The target is a DUF2231 domain-containing protein from Micrococcales.

Target sequence: MTSHCQRREAPTMTTSQHVHTSTTPESLLTPPMRALENAGALDPAVTAANALSSVITGNESIRDLLRGKRLGHALHPLIIEVPMGTWMSALVLDTLGGSDGRRAARLLTGVGVLSAVPSALTGWAEYSGLQQRDKRVTVVHAGANGAAAALQAGSWFARRAGRHGLGRVLALGGMSAAGLGGYLGGHLSVSRQVGSRDAAYDDGTNGREH

Starting minibinder: MKTKKQKKRDKALKKFLKSHHKSQYDALYYYAKKYGLSPEQYEMGKIQINLLYLTQKINFKILTN

A model of the two together, with the target as the first chain:
Amino acid sequence: MTSHCQRREAPTMTTSQHVHTSTTPESLLTPPMRALENAGALDPAVTAANALSSVITGNESIRDLLRGKRLGHALHPLIIEVPMGTWMSALVLDTLGGSDGRRAARLLTGVGVLSAVPSALTGWAEYSGLQQRDKRVTVVHAGANGAAAALQAGSWFARRAGRHGLGRVLALGGMSAAGLGGYLGGHLSVSRQVGSRDAAYDDGTNGREH
Amino acid sequence: MKTKKQKKRDKALKKFLKSHHKSQYDALYYYAKKYGLSPEQYEMGKIQINLLYLTQKINFKILTN
Repeated sequence: MTSHCQRREAPTMTTSQHVHTSTTPESLLTPPMRALENAGALDPAVTAANALSSVITGNESIRDLLRGKRLGHALHPLIIEVPMGTWMSALVLDTLGGSDGRRAARLLTGVGVLSAVPSALTGWAEYSGLQQRDKRVTVVHAGANGAAAALQAGSWFARRAGRHGLGRVLALGGMSAAGLGGYLGGHLSVSRQVGSRDAAYDDGTNGREH
Repeated sequence: MKTKKQKKRDKALKKFLKSHHKSQYDALYYYAKKYGLSPEQYEMGKIQINLLYLTQKINFKILTN
């Protein structure tokens, strides 16, 4: 007889108190994510990030605007669609656009890099209220996205120099780094509920201290 | 104004855009079912997918005109 939720038997209620979710086998990525959350070696980076975030969030009105309080949804996940969309469009043009699409691909790569600035600002506005474990994940997320933006900037310069093959390779590398950043952002958003703002959805915690 | 080659490119871009958009919705549904997303999380996912679609649509329209 299997339980409703699990094939593992939890014959006493006392053995399940470590896990409010279940005793199921962990996903392949749960152990690395826990290691990241517990990695005290990241704390110097967290300290530096605290200083950066405090500059951005020092004005309460600016902080609330950047967090998307007036929209009822977190602003950061919405703004990131601009750089992601432009970078993806550039790669599609690299594949489908031929030589006629090269100028457009370079333009979109550059627009994506520039739009990453407001994307970063909204992300840092979310940072200041996080628990230490989530701050550690966030600095790695920011590092992955910073690497993505740097690779896309490199792609832009390569395309400008006529090195369209190199530009494509750098853009693919940038999208891979953005994929890692996206996974980490999804962890923060879904597993830890960072960024929920609407009181209709708020159970009093929304992933930060109130 | 557009050549035959440019019209074929534009058709391929439009087909890709629609296919990718549908794929993202299928993935959101799968993810929501697997992890039990809250209504807020599911709504945010839909908004993100539609904004990405709109962004790509605008990019292709501006750059192919």

All structures and binding effects here come from computed models of the complex, not from measurements.

## Mutant 1: E40F

Computationally, the binder carrying E40F binds less well than the starting design, which remains the template (the best design so far). In the binder's second helix, E40 lies against target S196 and hydrogen-bonds to the backbone of R197. Phenylalanine cannot make that bond, but the mutant has no reliable pose, so the cause is uncertain.

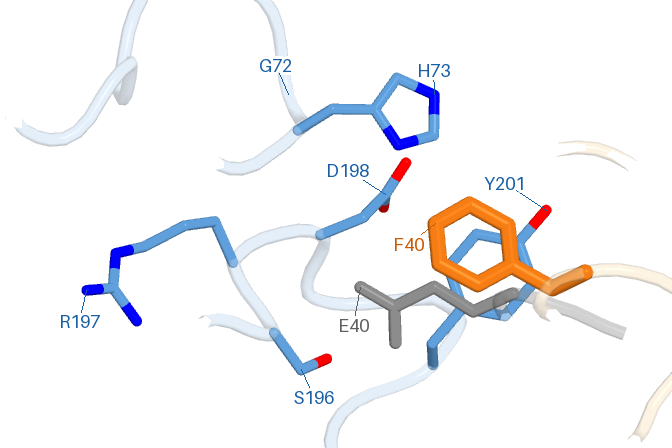
E40F laid onto the template's pose near target S196 and R197, with the old side chain gray, the new one orange and target residues blue. Throughout, dashed lines are the polar contacts of just the one model drawn; the discussion ignores those that don't recur across predictions.

## Mutant 2: Q48S

The Q48S mutant is predicted to lose affinity and is dropped. Q48, in helix 2, hydrogen-bonds to the backbone of target P77 and rests against E81. Serine is probably too short to do the same, though the model cannot place this mutant with confidence.

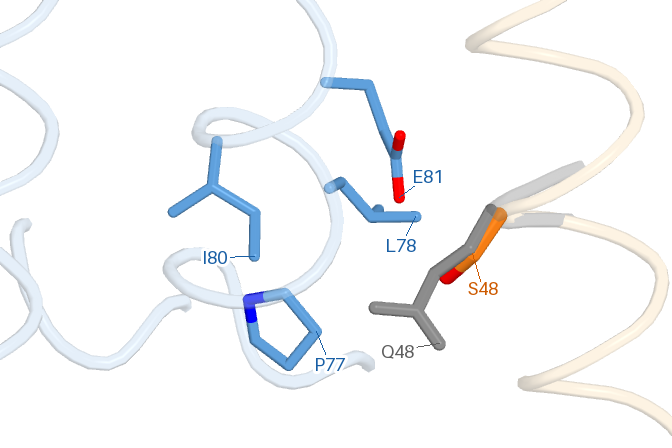
Q48S beside target P77, L78 and E81.

## Mutant 3: A12I

Modelled affinity decreases following A12I, so alanine stays. A12, in helix 1, only grazes target L96. A bulky, branched side chain may not fit here, but there is no dependable pose to check that against.

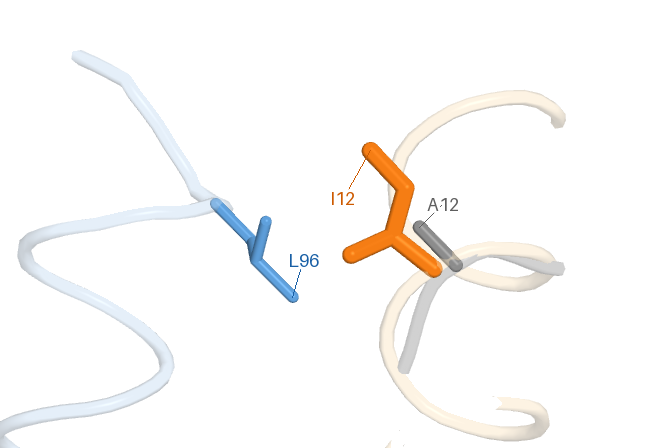
A12I laid onto the template's pose beside target L96.

## Mutant 4: I47L

With I47L, predicted affinity rises sharply, and this becomes the template. In helix 2, I47 contacts target L78, whereas L47 meets H73. Binder M44 also picks up target P77. The two side chains are equal in size, so the likely benefit is shape: moving the branch away from the backbone may let the helix seat better.

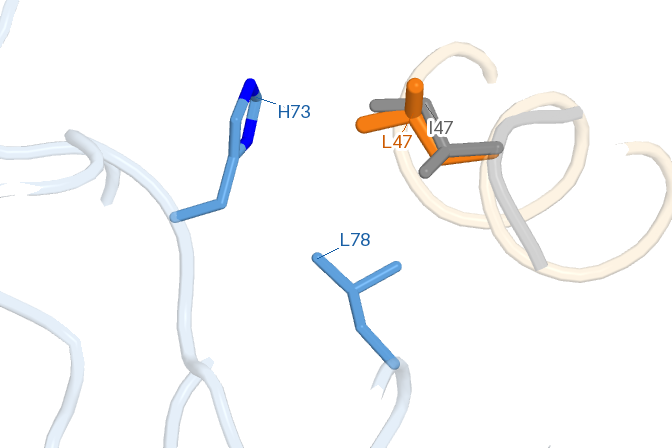
I47L with target H73 and L78.

## Mutant 5: L47F

Due to L47F, the modelled interaction is badly undermined, and leucine is kept. The template's contact with target H73 gives way to a complex with no trustworthy arrangement. Phenylalanine is also hydrophobic, which suggests that the size or flatness of its ring is the problem.

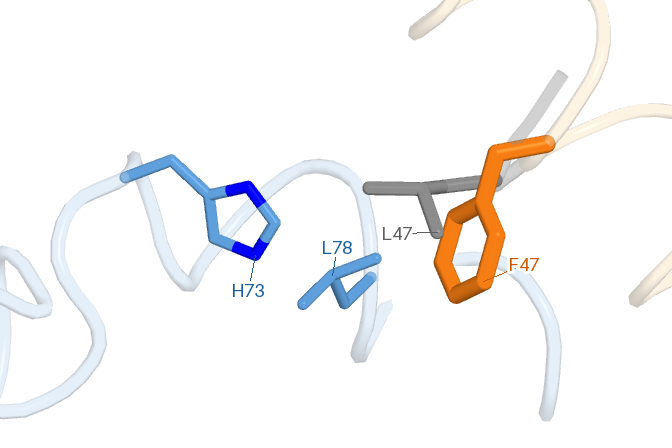
L47F with target H73 and L78.

## Mutant 6: T55E

In the predictions, T55E binds comparably to the template and is not adopted. Both side chains reach from helix 2 to target V82 and G85, and glutamate adds a hydrogen bond to the T86 backbone. Elsewhere, binder R9 gains a salt bridge to target D100, and binder Y35 meets target E26. However, binder E40 lets go of target S196 and R197, and binder L51 loses target E81, so the changes may cancel.

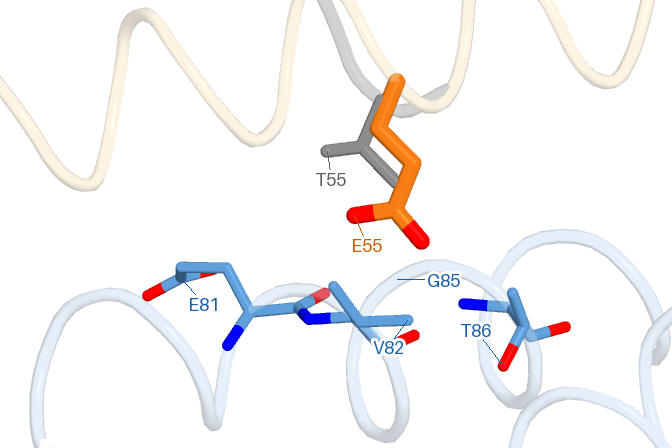
T55E near target V82, G85 and T86.

## Mutant 7: F60Y

The F60Y mutant is expected to lose a lot of affinity, leaving the template unchanged. F60, late in helix 2, sits against target S89 and V92, while tyrosine finds no stable contact. Binder L13 also loses target L93, and binder E40 loses its contacts. The added hydroxyl plausibly crowds this largely nonpolar patch or is costly to bury.

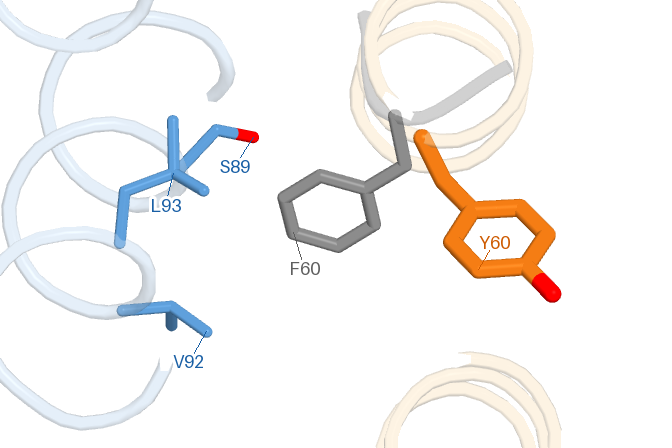
F60Y facing target S89, V92 and L93.

## Mutant 8: R9K

Predicted affinity drops steeply after R9K, so arginine stays. R9, in helix 1, lies against target G97. Lysine only brushes L96 and G97, and binder L13 comes away from target L93. Since the charge is unchanged, arginine's reach or broad, flat tip may be what matters.

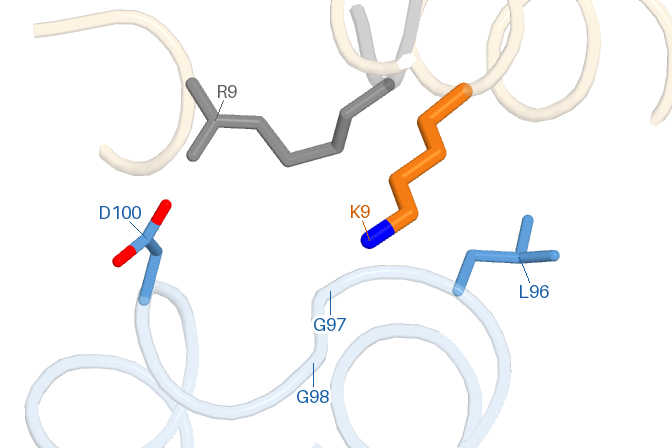
R9K near target L96, G97 and D100.

## Mutant 9: Q56M

Q56M raises the computed affinity and joins I47L in the template. This helix 2 position keeps its contact with target G85 and adds M88. A flexible, nonpolar side chain probably suits that surface better than an amide. The gain comes even though binder E40 loses target S196 and R197, so those contacts appear dispensable.

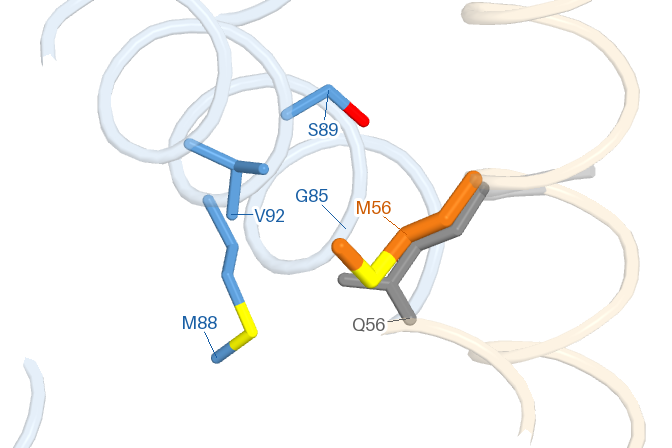
Q56M beside target G85 and M88.

## Mutant 10: S38M

S38M leaves the predicted interaction undisturbed and is not carried forward. S38 sits in a binder loop with no consistent target contact. Methionine just skims target Q193, presumably too lightly to matter.

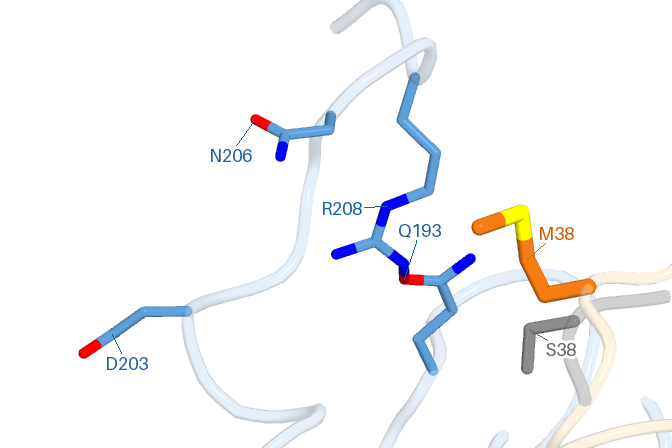
S38M near target Q193, D203, N206 and R208.

## Mutant 11: S38T

Computationally, the S38T binder performs about like the template, which stands. Threonine adds a methyl group and a glancing contact with target Q193, where serine has no steady partner. So small a change probably buries little extra surface.

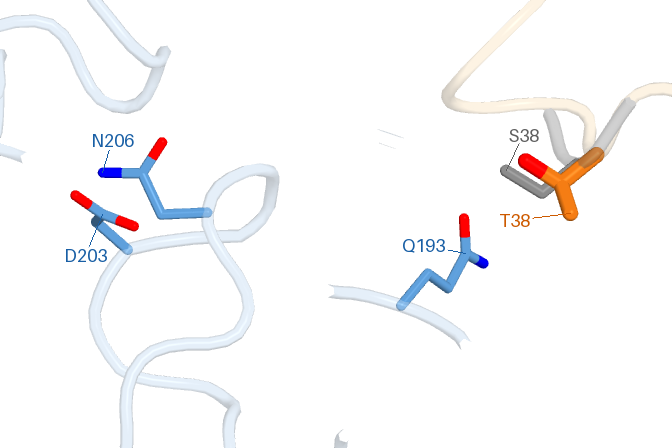
S38T near target Q193, D203 and N206.

## Mutant 12: S38F

The S38F mutant is predicted to keep roughly the template's affinity and is set aside. Unlike serine, the ring settles against target Q193, and binder E40 gains a salt bridge with target R197. The contacts do not explain why these additions bring no benefit.

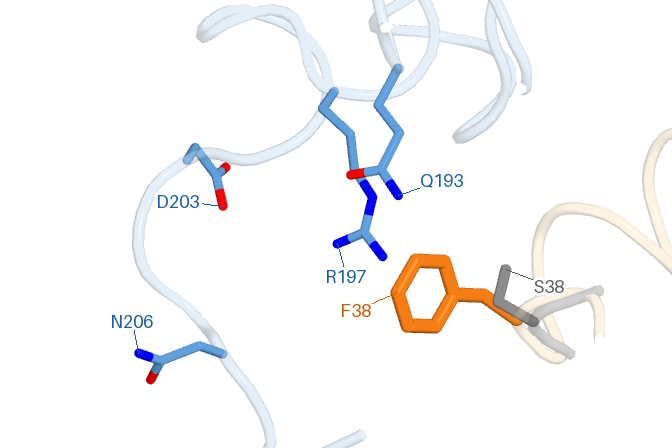
S38F near target Q193 and R197.

## Mutant 13: Q48K

Modelled affinity is maintained following Q48K, and the template keeps glutamine. Lysine preserves the hydrogen bond to the backbone of target P77 and the packing against P77 and E81, while a salt bridge replaces the hydrogen bond to E81. Taken with Q48S, this suggests that the position needs a long hydrogen-bond donor, with charge optional.

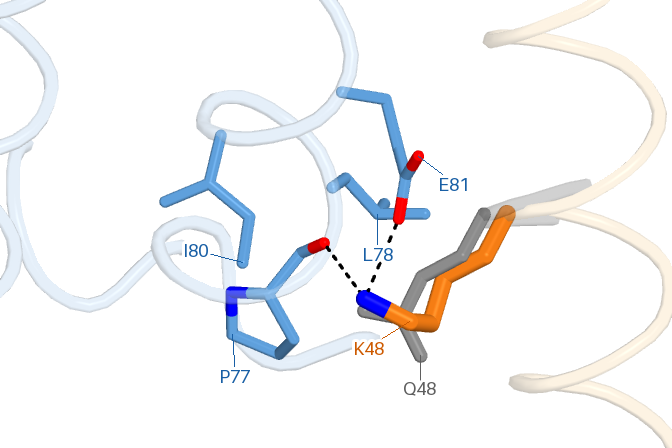
Q48K beside target P77 and E81.

## Mutant 14: L63A

When the binder takes L63A, its predicted affinity rises, and the substitution enters the template. Near the end of helix 2, leucine contacts target A104 and L108, whereas alanine meets L93. The smaller side chain may let the helix end settle more comfortably against the target.

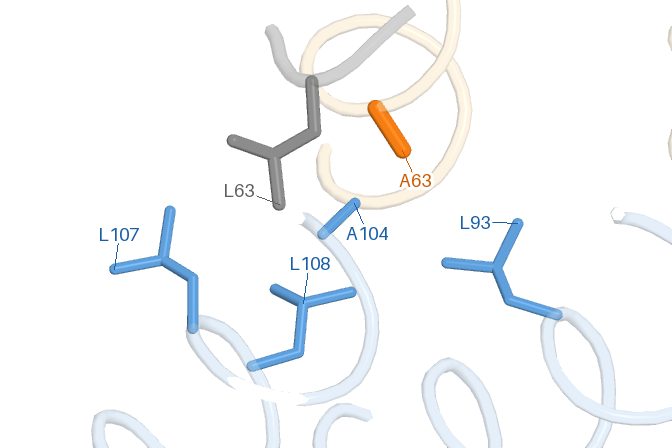
L63A among target L93, A104 and L108.

## Mutant 15: S38T on the updated template

With S38T added to the template carrying A63, the computed interaction is essentially unchanged, so serine stays. Both side chains now make only faint contact with target Q193, consistent with a loop position at the edge of the interface.

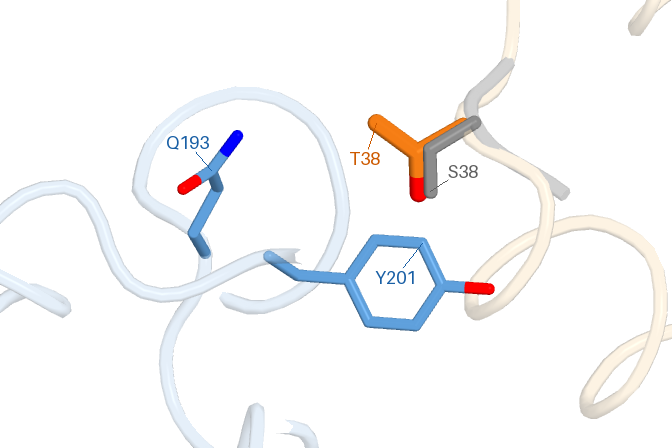
S38T near target Q193 and Y201, with the old binder laid onto the new pose.

## What this target wants

The best design of the series carries I47L/Q56M/L63A. It is predicted to bind far better than the start, and its interface is modelled with confidence.

Final sequence: MKTKKQKKRDKALKKFLKSHHKSQYDALYYYAKKYGLSPEQYEMGKLQINLLYLTMKINFKIATN

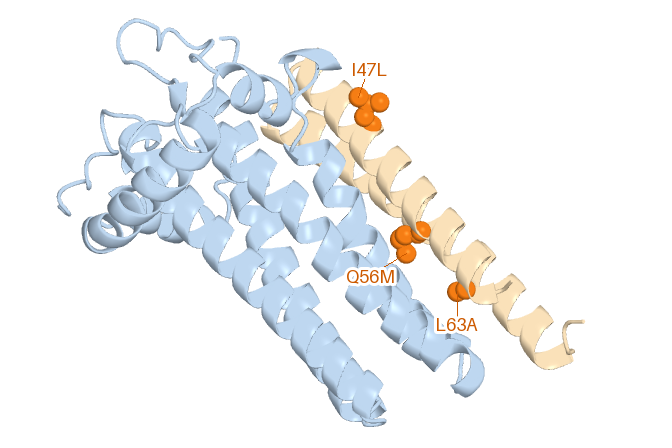
The final complex, with the target pale blue, the binder pale orange and the I47L/Q56M/L63A side chains as orange spheres.

The predictions favor a mostly nonpolar face on binder helix 2. That means M44 and L47 against target H73, M56 across target G85 and M88, F60 on target S89 and V92, and a small residue at 63 beside target L93. Binder L51, L52 and T55 fill in along target L78 to G85.

Within that face, the models favor a long donor at binder position 48, glutamine or lysine, for target P77 and E81. Binder N59, which is not varied here, hydrogen-bonds to target T86 and S89. On helix 1, arginine is preferred at 9, while binder L13, F16 and H20 cover target M88, V92, L93 and L96.

The predictions argue against phenylalanine at binder positions 40 or 47, isoleucine at 12, serine at 48, and the seemingly conservative R9K and F60Y. Extra contacts from loop position 38 or a glutamate at 55 bring no clear predicted gain.